Client: The target is a bacterial glutathione S-transferase N-terminal domain-containing protein: MLELYQFEECPYSTQVRLKMSEWEIDYVLRNVSKLKPKRRRLKKVSGQTGVPTLIDSGRNVIIPGDEKKIIAYLRKHYRPTSIY

The starting antibody Fv, with heavy (HC) and light (LC) chains each numbered sequentially, is: VH: EVQLVESGGGLVQPGGSLRLSCAASGFSVSKYAMHWVRQAPGKGLEWVAVIDSDGTLKAYADSVKGRFTISADTSKNTAYLQMNSLRAEDTAVYYCARTMDEASPTLAYWGQGTLVTVSS VL: DIQMTQSPSSLSASVGDRVTITCRASQDVLKWLAWYQQKPGKAPKLLIYSASKLQSGVPSRFSGSGSGTDFTLTISSLQPEDFATYYCQQNFQRPSTFGQGTKVEIK

The predicted pose of the binder on its target:
């Protein structure tokens, strides 16, 4: 199961959401506060407070605070392949 | 009142080093991302570096990566740009800037700038 | 990287004129576009954020419009203090990038 920790106004979180939409990837959206100190659940599950953070529990992967790494990960493992 | 004051600019030879300081008042550097933006004489603006509010994310423009280091000292409420291996093309006015709020990347507050000249 | 192209590079105008400056992004930046004013020897000053939102303390004669790749800054009635250089900046993708600037000069 894919979970994305994010807040809606974050442009870096938006980049990930747009790729997940383009690639038709299902995920659970986990909203956090704009204020880093208030992100207690994210700190607990990932050890840090940066967003976006992707958790892939099915593969036991956590990608903290780096939208470029998250997009590269999703491209490798979840992007649909066009078949003809 | 939010204020940012840059210092540490000057004349330096190619290959030399400088450390720029950005003294902040009216807010805590621990609550906002801090940026450096430079402007070569007669040219446009170029983003240089960012440090996020808790210091865990640092990012750099490709033109300075490996040579410049951004940091912050919360006890002095100051951000820094350590510039090593300076080149002539690094000659610019360097501005520090603070984001609009804790989550926005928009640069709402700017210092006056400090001039760095890299010349033989 | 996302390139930002401003048009025109410079313009001459008279007090009272309606001035329009455009900014085009090489890729979709949604609404993550800011406009800055810079006077000689001074730091840039934020005018518009999120493409169309007016920064506190900025006169209402300034307005921004657009989304995606095409953006416009408008000064409805140019004032003597508005002669400056204007920059757009995208804040969607790192590295954040600026347009090359548009110089507004007195005619």
């Amino acid at each position: 199961m894919l979970e994305l920790y994010q807040f809606e106004e974050c442009p870096y979180s938006t980049q990930v959401r747009l790729k997940m939409s383009e690639w038709e990837i299902d995920y659970v959206l986990r909203n956090v506060s704009k204020l880093k100190p208030k992100r207690r659940r994210l700190k607990k599950v990932s050890g840090q407070t940066g967003v976006p953070t992707l958790i892939d529990s099915g593969r036991n992967v956590i990608i903290p605070g780096d939208e470029k790494k998250i997009i590269a990960y999703l491209r490798k493992h979840y992007r649909p392949t066009s078949i003809y | 009142e939010v204020q940012l004051v840059e210092s540490g600019g000057g004349l330096v030879q190619p290959g030399g080093s400088l450390r720029l300081s950005c003294a902040a008042s009216g807010f805590s550097v621990s609550k906002y991302a801090m940026h450096w933006v430079r402007q070569a004489p007669g040219k446009g603006l170029e983003w240089v570096a960012v440090i996020d509010s808790d210091g865990t994310l640092k990012a750099y423009a490709d033109s300075v990566k490996g040579r410049f280091t951004i940091s912050a000292d919360t006890s002095k409420n100051t951000a820094y740009l350590q510039m090593n291996s300076l080149r002539a093309e690094d000659t610019a006015v360097y501005y520090c800037a603070r984001t609009m709020d804790e989550a926005s990347p928009t640069l709402a507050y700017w210092g006056q700038g400090t001039l760095v000249t890299v010349s033989s | 990287d996302i390139q930002m192209t401003q048009s025109p590079s410079s313009l001459s105008a008279s007090v009272g004129d309606r001035v329009t400056i455009t900014c085009r992004a090489s890729q979709d930046v949604l609404k993550w576009l800011a406009w800055y004013q810079q006077k000689p020897g001074k730091a840039p000053k934020l005018l518009i954020y999120s493409a169309s939102k007016l920064q506190s303390g900025v006169p209402s004669r300034f307005s921004g419009s657009g989304s995606g790749t095409d953006f416009t800054l408008t000064i409805s009635s140019l004032q003597p203090e508005d002669f400056a250089t204007y920059y757009c900046q995208q804040n969607f993708q790192r590295p954040s990038t600026f347009g090359q600037g548009t110089k507004v000069e007195i005619k």

Consultant: All structures and binding changes here come from computational predictions of each variant's interface, not from measurements.

Client: The first candidate is HC G55Y, in CDR-H2, where the glycine has no steady contact with the target. What happens?

Consultant: It is predicted to improve binding and becomes the parent. Tyr55 makes no steady contact either, but HC Ser53 and Thr56 gain hydrogen bonds to target Lys36, while HC Asp54 loses its salt bridge there. The benefit may come indirectly, from reshaping the loop.

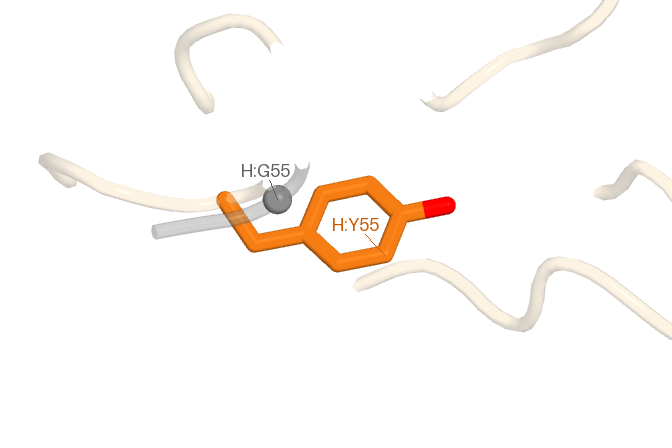
HC G55Y, with the old residue gray and the new orange; target residues, blue in close-ups, are too distant to appear. These views use one predicted model apiece and draw its polar contacts as dashes; only those that persist from model to model count as bonds in the text.

Client: What about LC R94L? This CDR-L3 arginine lies against target Tyr12, hydrogen-bonds to it, forms a salt bridge with Glu67 and makes a backbone hydrogen bond to Lys68.

Consultant: Predicted affinity decreases sharply, and the complex can no longer be modelled reliably. Leucine offers neither the reach nor the positive charge to pair with Glu67, which probably matters.

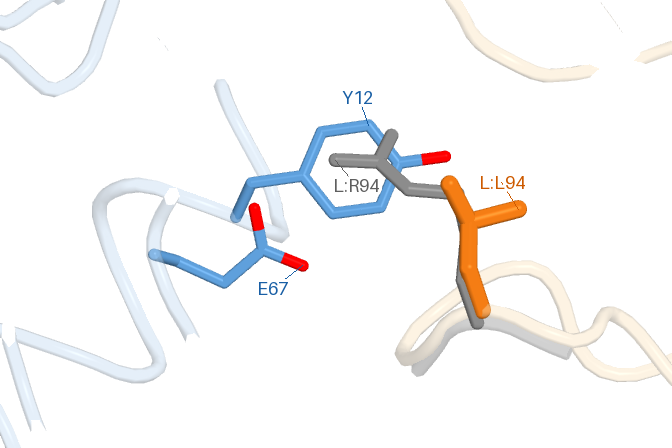
LC R94L near target Tyr12 and Glu67.

Client: And LC N91F/R94P? It replaces the same arginine, plus an asparagine that grazes target Pro11 and Tyr12.

Consultant: The pair is predicted to be very damaging, again leaving the binding mode uncertain. Losing the arginine could be enough to explain that, so Phe91 cannot be judged separately.

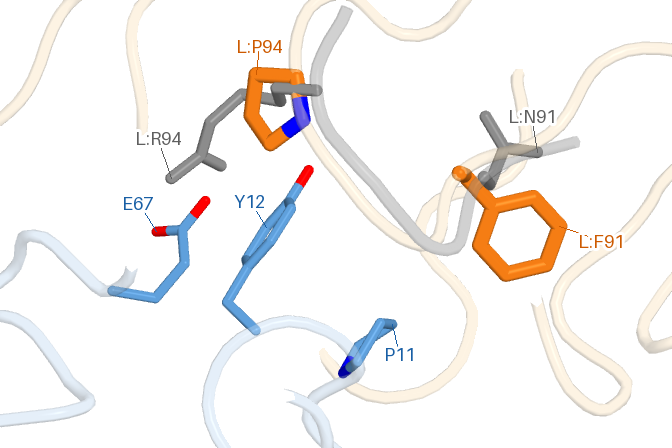
LC N91F/R94P near target Pro11, Tyr12 and Glu67.

Client: LC W32F/N91L changes that asparagine along with a CDR-L1 tryptophan resting on target Glu9 and Pro11. How does it fare?

Consultant: It is predicted to be advantageous, and both mutations carry forward. Phe32 keeps the Pro11 contact without Glu9, and Leu91 only brushes Pro11. A smaller ring and a nonpolar neighbor may fit better around the proline, though the contacts show no obvious gain and neither mutation can be credited alone.

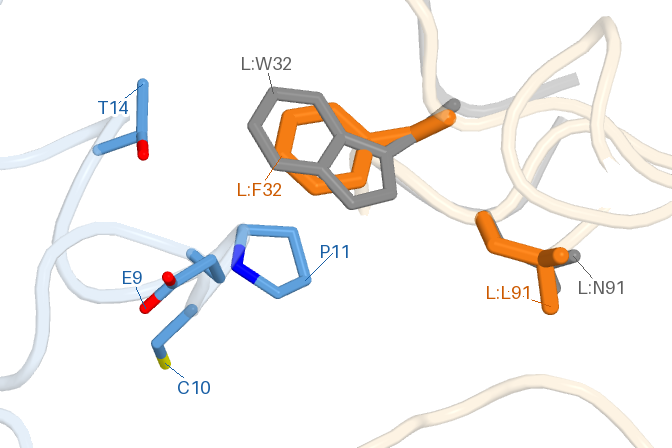
LC W32F/N91L beside target Glu9, Cys10, Pro11 and Thr14.

Client: Next is HC D54L/P105E. Asp54 now only skims target Lys36, while Pro105, in CDR-H3, sits against target Pro11.

Consultant: This is predicted to destabilize the complex severely. Leu54 grazes target Thr49, Glu105 contacts Tyr12 instead of Pro11, and HC Ser53 loses its backbone hydrogen bond to Lys36. Putting a flexible, charged residue on a nonpolar patch may be costly, but so may removing an acid near the lysine.

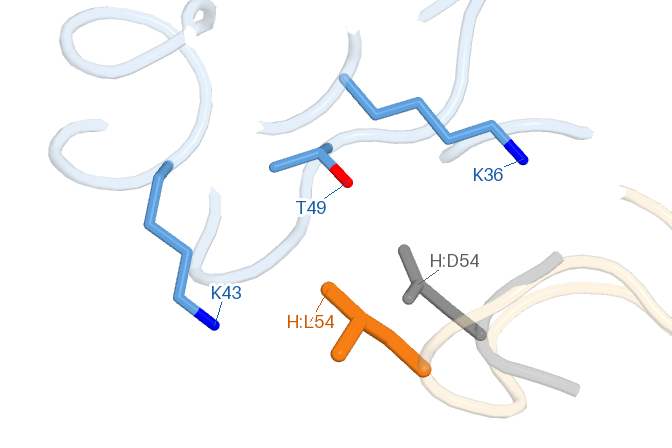
HC D54L with target Lys36, Lys43 and Thr49.

Client: What does HC D101L/S104Y do? Neither CDR-H3 residue has a steady target contact.

Consultant: Predicted affinity increases, making this the parent. Leu101 meets target Leu35, Tyr104 lies against Phe7, Cys10 and Tyr12, and HC Pro105 also reaches Tyr12. Covering these largely hydrophobic residues probably outweighs the contacts lost, HC Ala103 with target Phe7 and Lys34, and LC Phe92 with Pro11. How the two mutations share the benefit is unknown.

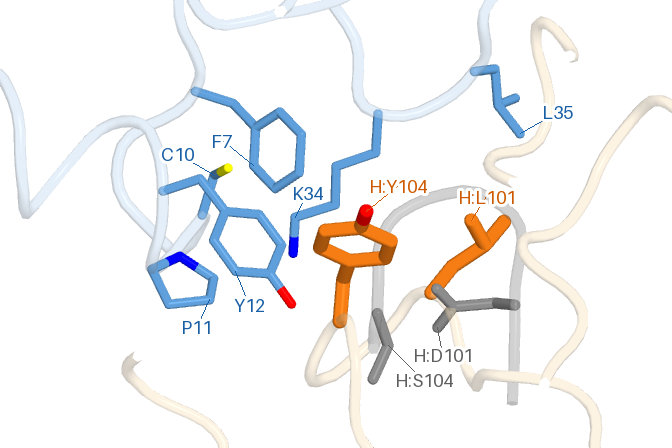
HC D101L/S104Y among target Phe7, Cys10, Tyr12 and Leu35.

Client: How about LC F92D? The phenylalanine covers target Thr14 and Gln15 and makes a backbone hydrogen bond to Gln15.

Consultant: It is predicted to be very harmful. Asp92 retains the hydrogen bond but none of the packing. Farther away, HC Ser53 lets go of target Lys36, while HC Lys31 and Asp54 pick up Pro37 and Thr49. A small, charged side chain seems a poor substitute for the ring on this helix surface.

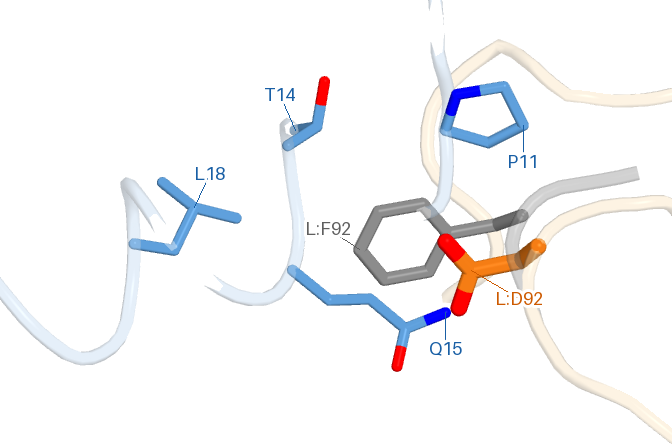
LC F92D facing target Pro11, Thr14, Gln15 and Leu18.

Client: LC F32L/F92W changes the same phenylalanine, together with the one touching target Pro11 and Thr14. What is the result?

Consultant: A steep decrease in predicted affinity, with no trustworthy arrangement of the complex. Leucine may cover Pro11 less well than a flat ring, or tryptophan may be too bulky at 92; this candidate cannot separate the two.

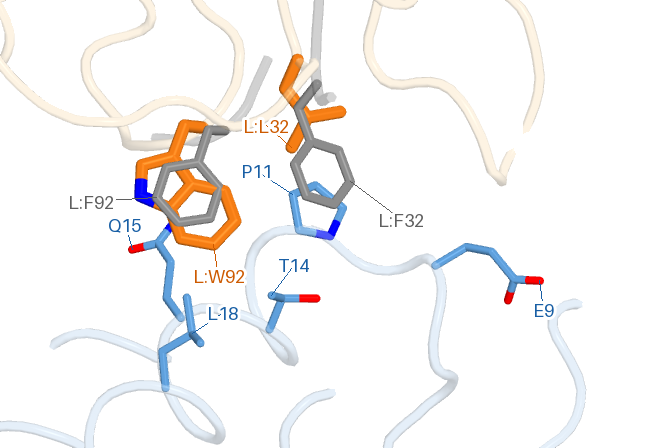
LC F32L/F92W near target Pro11, Thr14 and Gln15.

Client: Then HC S53D, where the serine touches target Lys36 and hydrogen-bonds to it?

Consultant: That is predicted to stabilize the complex, and it joins the parent. Asp53 forms a salt bridge with Lys36 and contacts Gly50, while HC Lys31 settles against target Pro37. A short acid complements the lysine, although the accompanying adjustment in fit may contribute too.

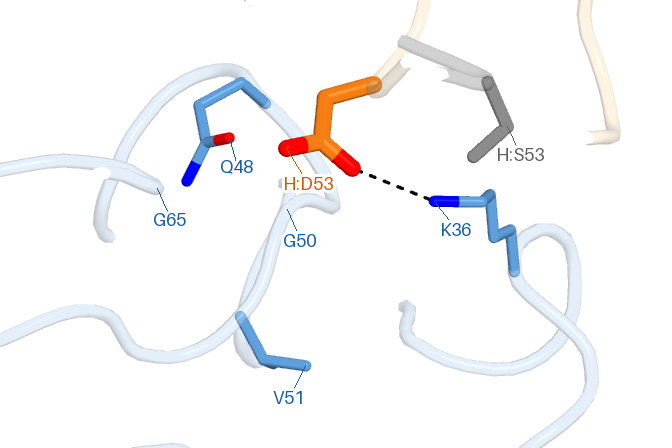
HC S53D near target Lys36 and Gly50, with the old binder laid onto the new pose.

Client: What about HC A108E, at a CDR-H3 position without steady target contact?

Consultant: It is predicted to be harmless but no improvement, so the parent stays. The glutamate finds no partner on the target either, which probably explains why the added charge matters little.

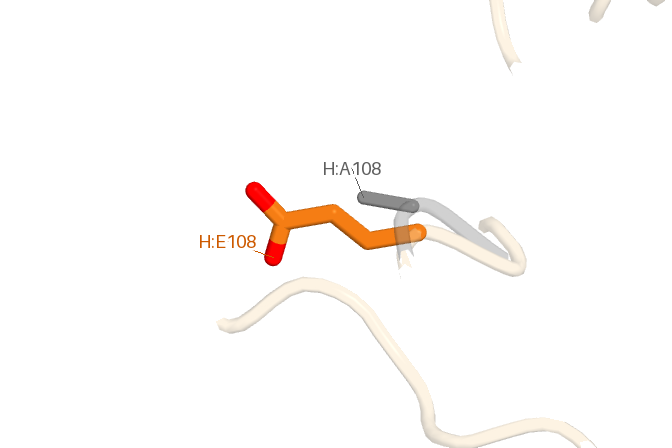
HC A108E, with no target residue close enough to be drawn.

Client: And HC L57P? This CDR-H2 leucine makes only glancing contact with target Gly65.

Consultant: Predicted affinity is about unchanged, and the proline is not adopted. Pro57 meets target Asp66, HC Tyr55 reaches Gln48 and Pro64, and HC Thr56 hydrogen-bonds to the Gly65 backbone, while HC Leu101 loses Lys34. Extra contacts along this edge apparently bring no net gain.

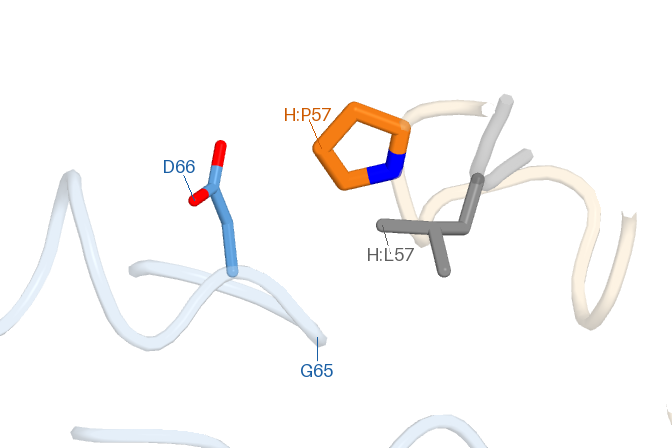
HC L57P beside target Gly65 and Asp66.

Client: Consider HC Y104F/P105G. The tyrosine contacts target Phe7, Cys10 and Tyr12, and the proline contacts Pro11 and Tyr12.

Consultant: Together they are predicted to impair binding greatly. Phe104 still reaches Phe7 and Tyr12, trading Cys10 for Pro11, but Gly105 has no steady contact. LC Arg94 regains a hydrogen bond to target Tyr12, without rescue. Losing proline's packing and rigidity is a plausible cause, though the missing tyrosine hydroxyl could also count.

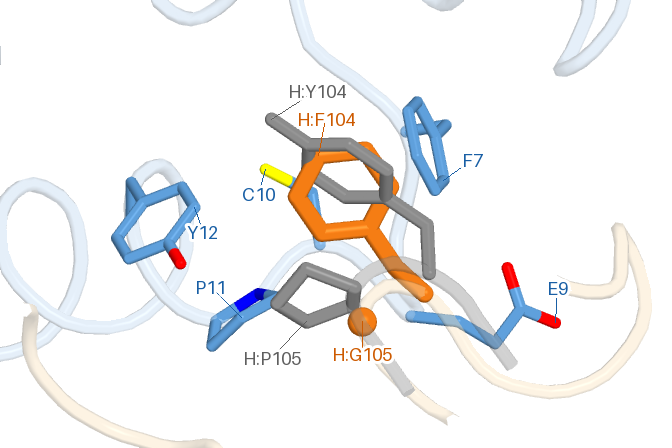
HC Y104F/P105G against target Phe7, Cys10, Pro11 and Tyr12.

Client: What of HC D53T/L101I? Asp53 pairs with target Lys36 and touches Gly50, and Leu101 rests on Lys34 and Leu35.

Consultant: The pair is predicted to be tolerated, without displacing the parent. Thr53 only grazes Lys36, and Ile101 keeps Leu35. HC Asp54 gains hydrogen bonds to target Thr49, and LC Phe92 regains Pro11, which may compensate. The salt bridge from position 53 therefore looks dispensable in this combination.

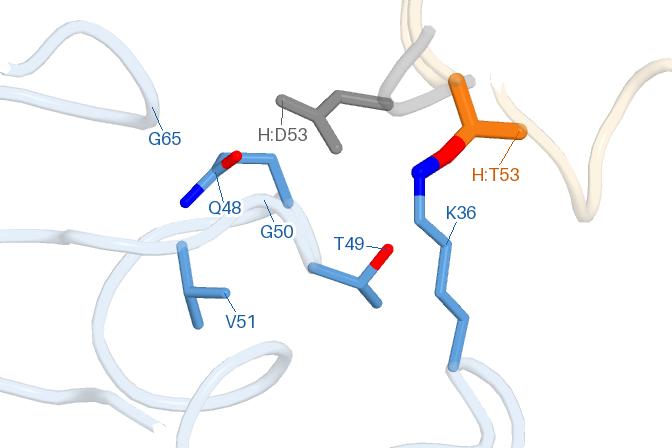
HC D53T near target Lys36, Thr49 and Gly50.

Client: And HC D53E/L101R, replacing those same two residues?

Consultant: Here predicted affinity decreases markedly. Glu53 has no steady contact, though Arg101 still touches target Leu35. HC Tyr104 loses Phe7 and Cys10, and HC Lys31 loses Pro37, while HC Ala103 returns to Phe7 and Lys34 and HC Asp54 bonds to Thr49. Glutamate may be too long, or arginine may suit the target's lysine-rich stretch poorly and disturb CDR-H3.

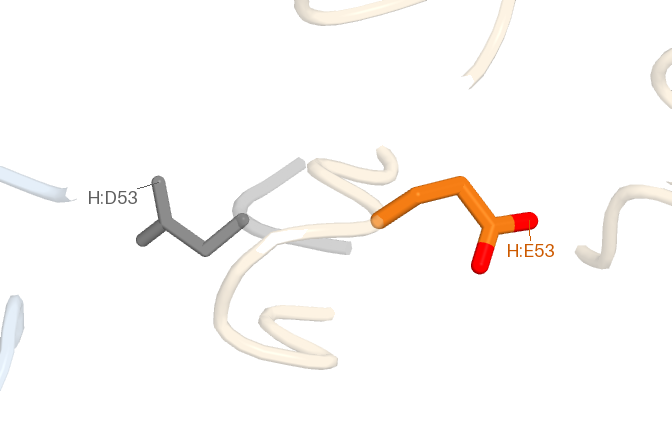
HC D53E, with the old binder laid onto the new pose and no target residue near enough to draw.

Client: How does LC F32Y do? The phenylalanine now lies against target Cys10, Pro11 and Thr14.

Consultant: It is predicted to be neutral, so Phe32 remains. Tyr32 keeps Cys10 and Pro11 and hydrogen-bonds to Thr14 and the Glu9 backbone, while LC Phe92 regains Pro11. The new bonds may merely repay the cost of taking polar groups out of water.

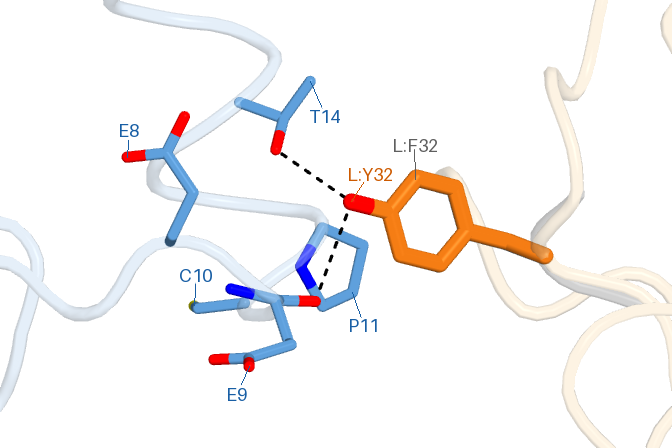
LC F32Y with target Glu9, Cys10, Pro11 and Thr14.

Client: What about HC Y104L with LC L30A? The tyrosine spans target Phe7, Cys10 and Tyr12, and the CDR-L1 leucine lightly touches Thr14 and Leu18.

Consultant: The combination is predicted to be highly damaging. Leu104 retains only Phe7, and Ala30 has no steady contact. HC Asp53 and Asp54 engage target Lys36 more, but contacts with Gly50 and Pro37 disappear. Losing the ring probably hurts, though the alanine may share the blame.

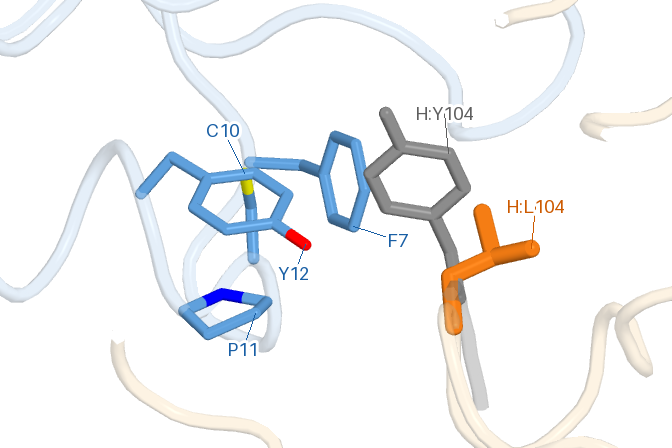
HC Y104L near target Phe7, Cys10, Pro11 and Tyr12.

Client: And HC Y104M, changing that tyrosine alone?

Consultant: It is predicted to impair binding. Met104 also holds only target Phe7, and LC Arg94 exchanges its backbone hydrogen bond to Lys68 for a hydrogen bond to Tyr12. Hydrophobicity alone seems insufficient; a broad ring is probably needed to span this patch.

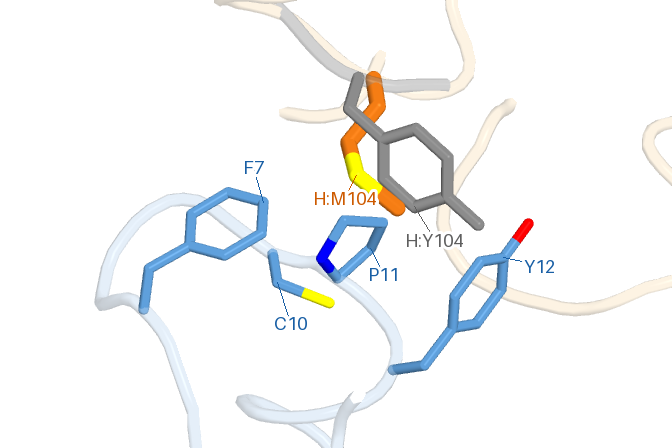
HC Y104M beside target Phe7, Cys10, Pro11 and Tyr12.

Client: What happens with LC F92T, replacing the ring that covers target Thr14 and Gln15 and its backbone-bonded contact with Gln15?

Consultant: It is predicted to destabilize the complex substantially. Thr92 touches Gln15 but loses Thr14 and the hydrogen bond, and HC Leu101 loses target Lys34. As with aspartate, a small side chain seems unable to cover enough of the helix.

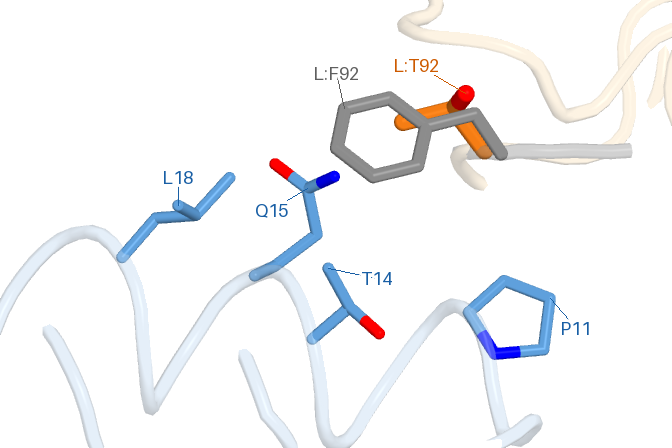
LC F92T facing target Pro11, Thr14, Gln15 and Leu18.

Client: Which design comes out best overall?

Consultant: The parent carrying HC S53D/G55Y/D101L/S104Y and LC W32F/N91L. Its interface is modelled with confidence, and it is predicted to bind far better than the starting antibody: VH: EVQLVESGGGLVQPGGSLRLSCAASGFSVSKYAMHWVRQAPGKGLEWVAVIDDDYTLKAYADSVKGRFTISADTSKNTAYLQMNSLRAEDTAVYYCARTMLEAYPTLAYWGQGTLVTVSS VL: DIQMTQSPSSLSASVGDRVTITCRASQDVLKFLAWYQQKPGKAPKLLIYSASKLQSGVPSRFSGSGSGTDFTLTISSLQPEDFATYYCQQLFQRPSTFGQGTKVEIK

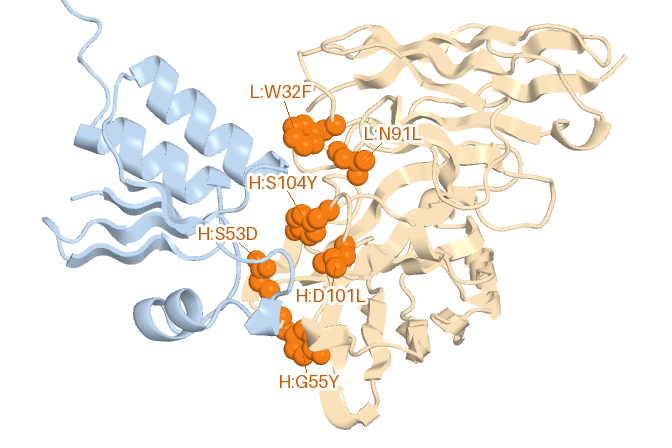
The final complex, with the target pale blue, the binder pale orange and side chains that differ from the start as orange spheres.

Client: So what does this target want from a binder?

Consultant: The predictions favor rings around target Phe7, Cys10, Pro11 and Tyr12: tyrosine at HC 104, proline at HC 105, and phenylalanine or tyrosine at LC 32. They also favor phenylalanine at LC 92, over target Thr14 and Gln15, and arginine at LC 94, paired with Glu67. Target Leu35 suits leucine or isoleucine at HC 101. Target Lys36 pairs with aspartates at HC 52 and 53, though threonine at 53 is tolerated alongside HC Ile101. HC Tyr55 appears to help indirectly, and LC Leu91 is supported only together with LC Phe32.

The predictions argue against removing LC Arg94, shrinking LC Phe92 or giving up the ring at HC 104. Replacing HC Pro105 or placing arginine at HC 101 also looks risky, although those changes come only in pairs. Extra peripheral contacts or hydrogen bonds do not by themselves raise predicted affinity.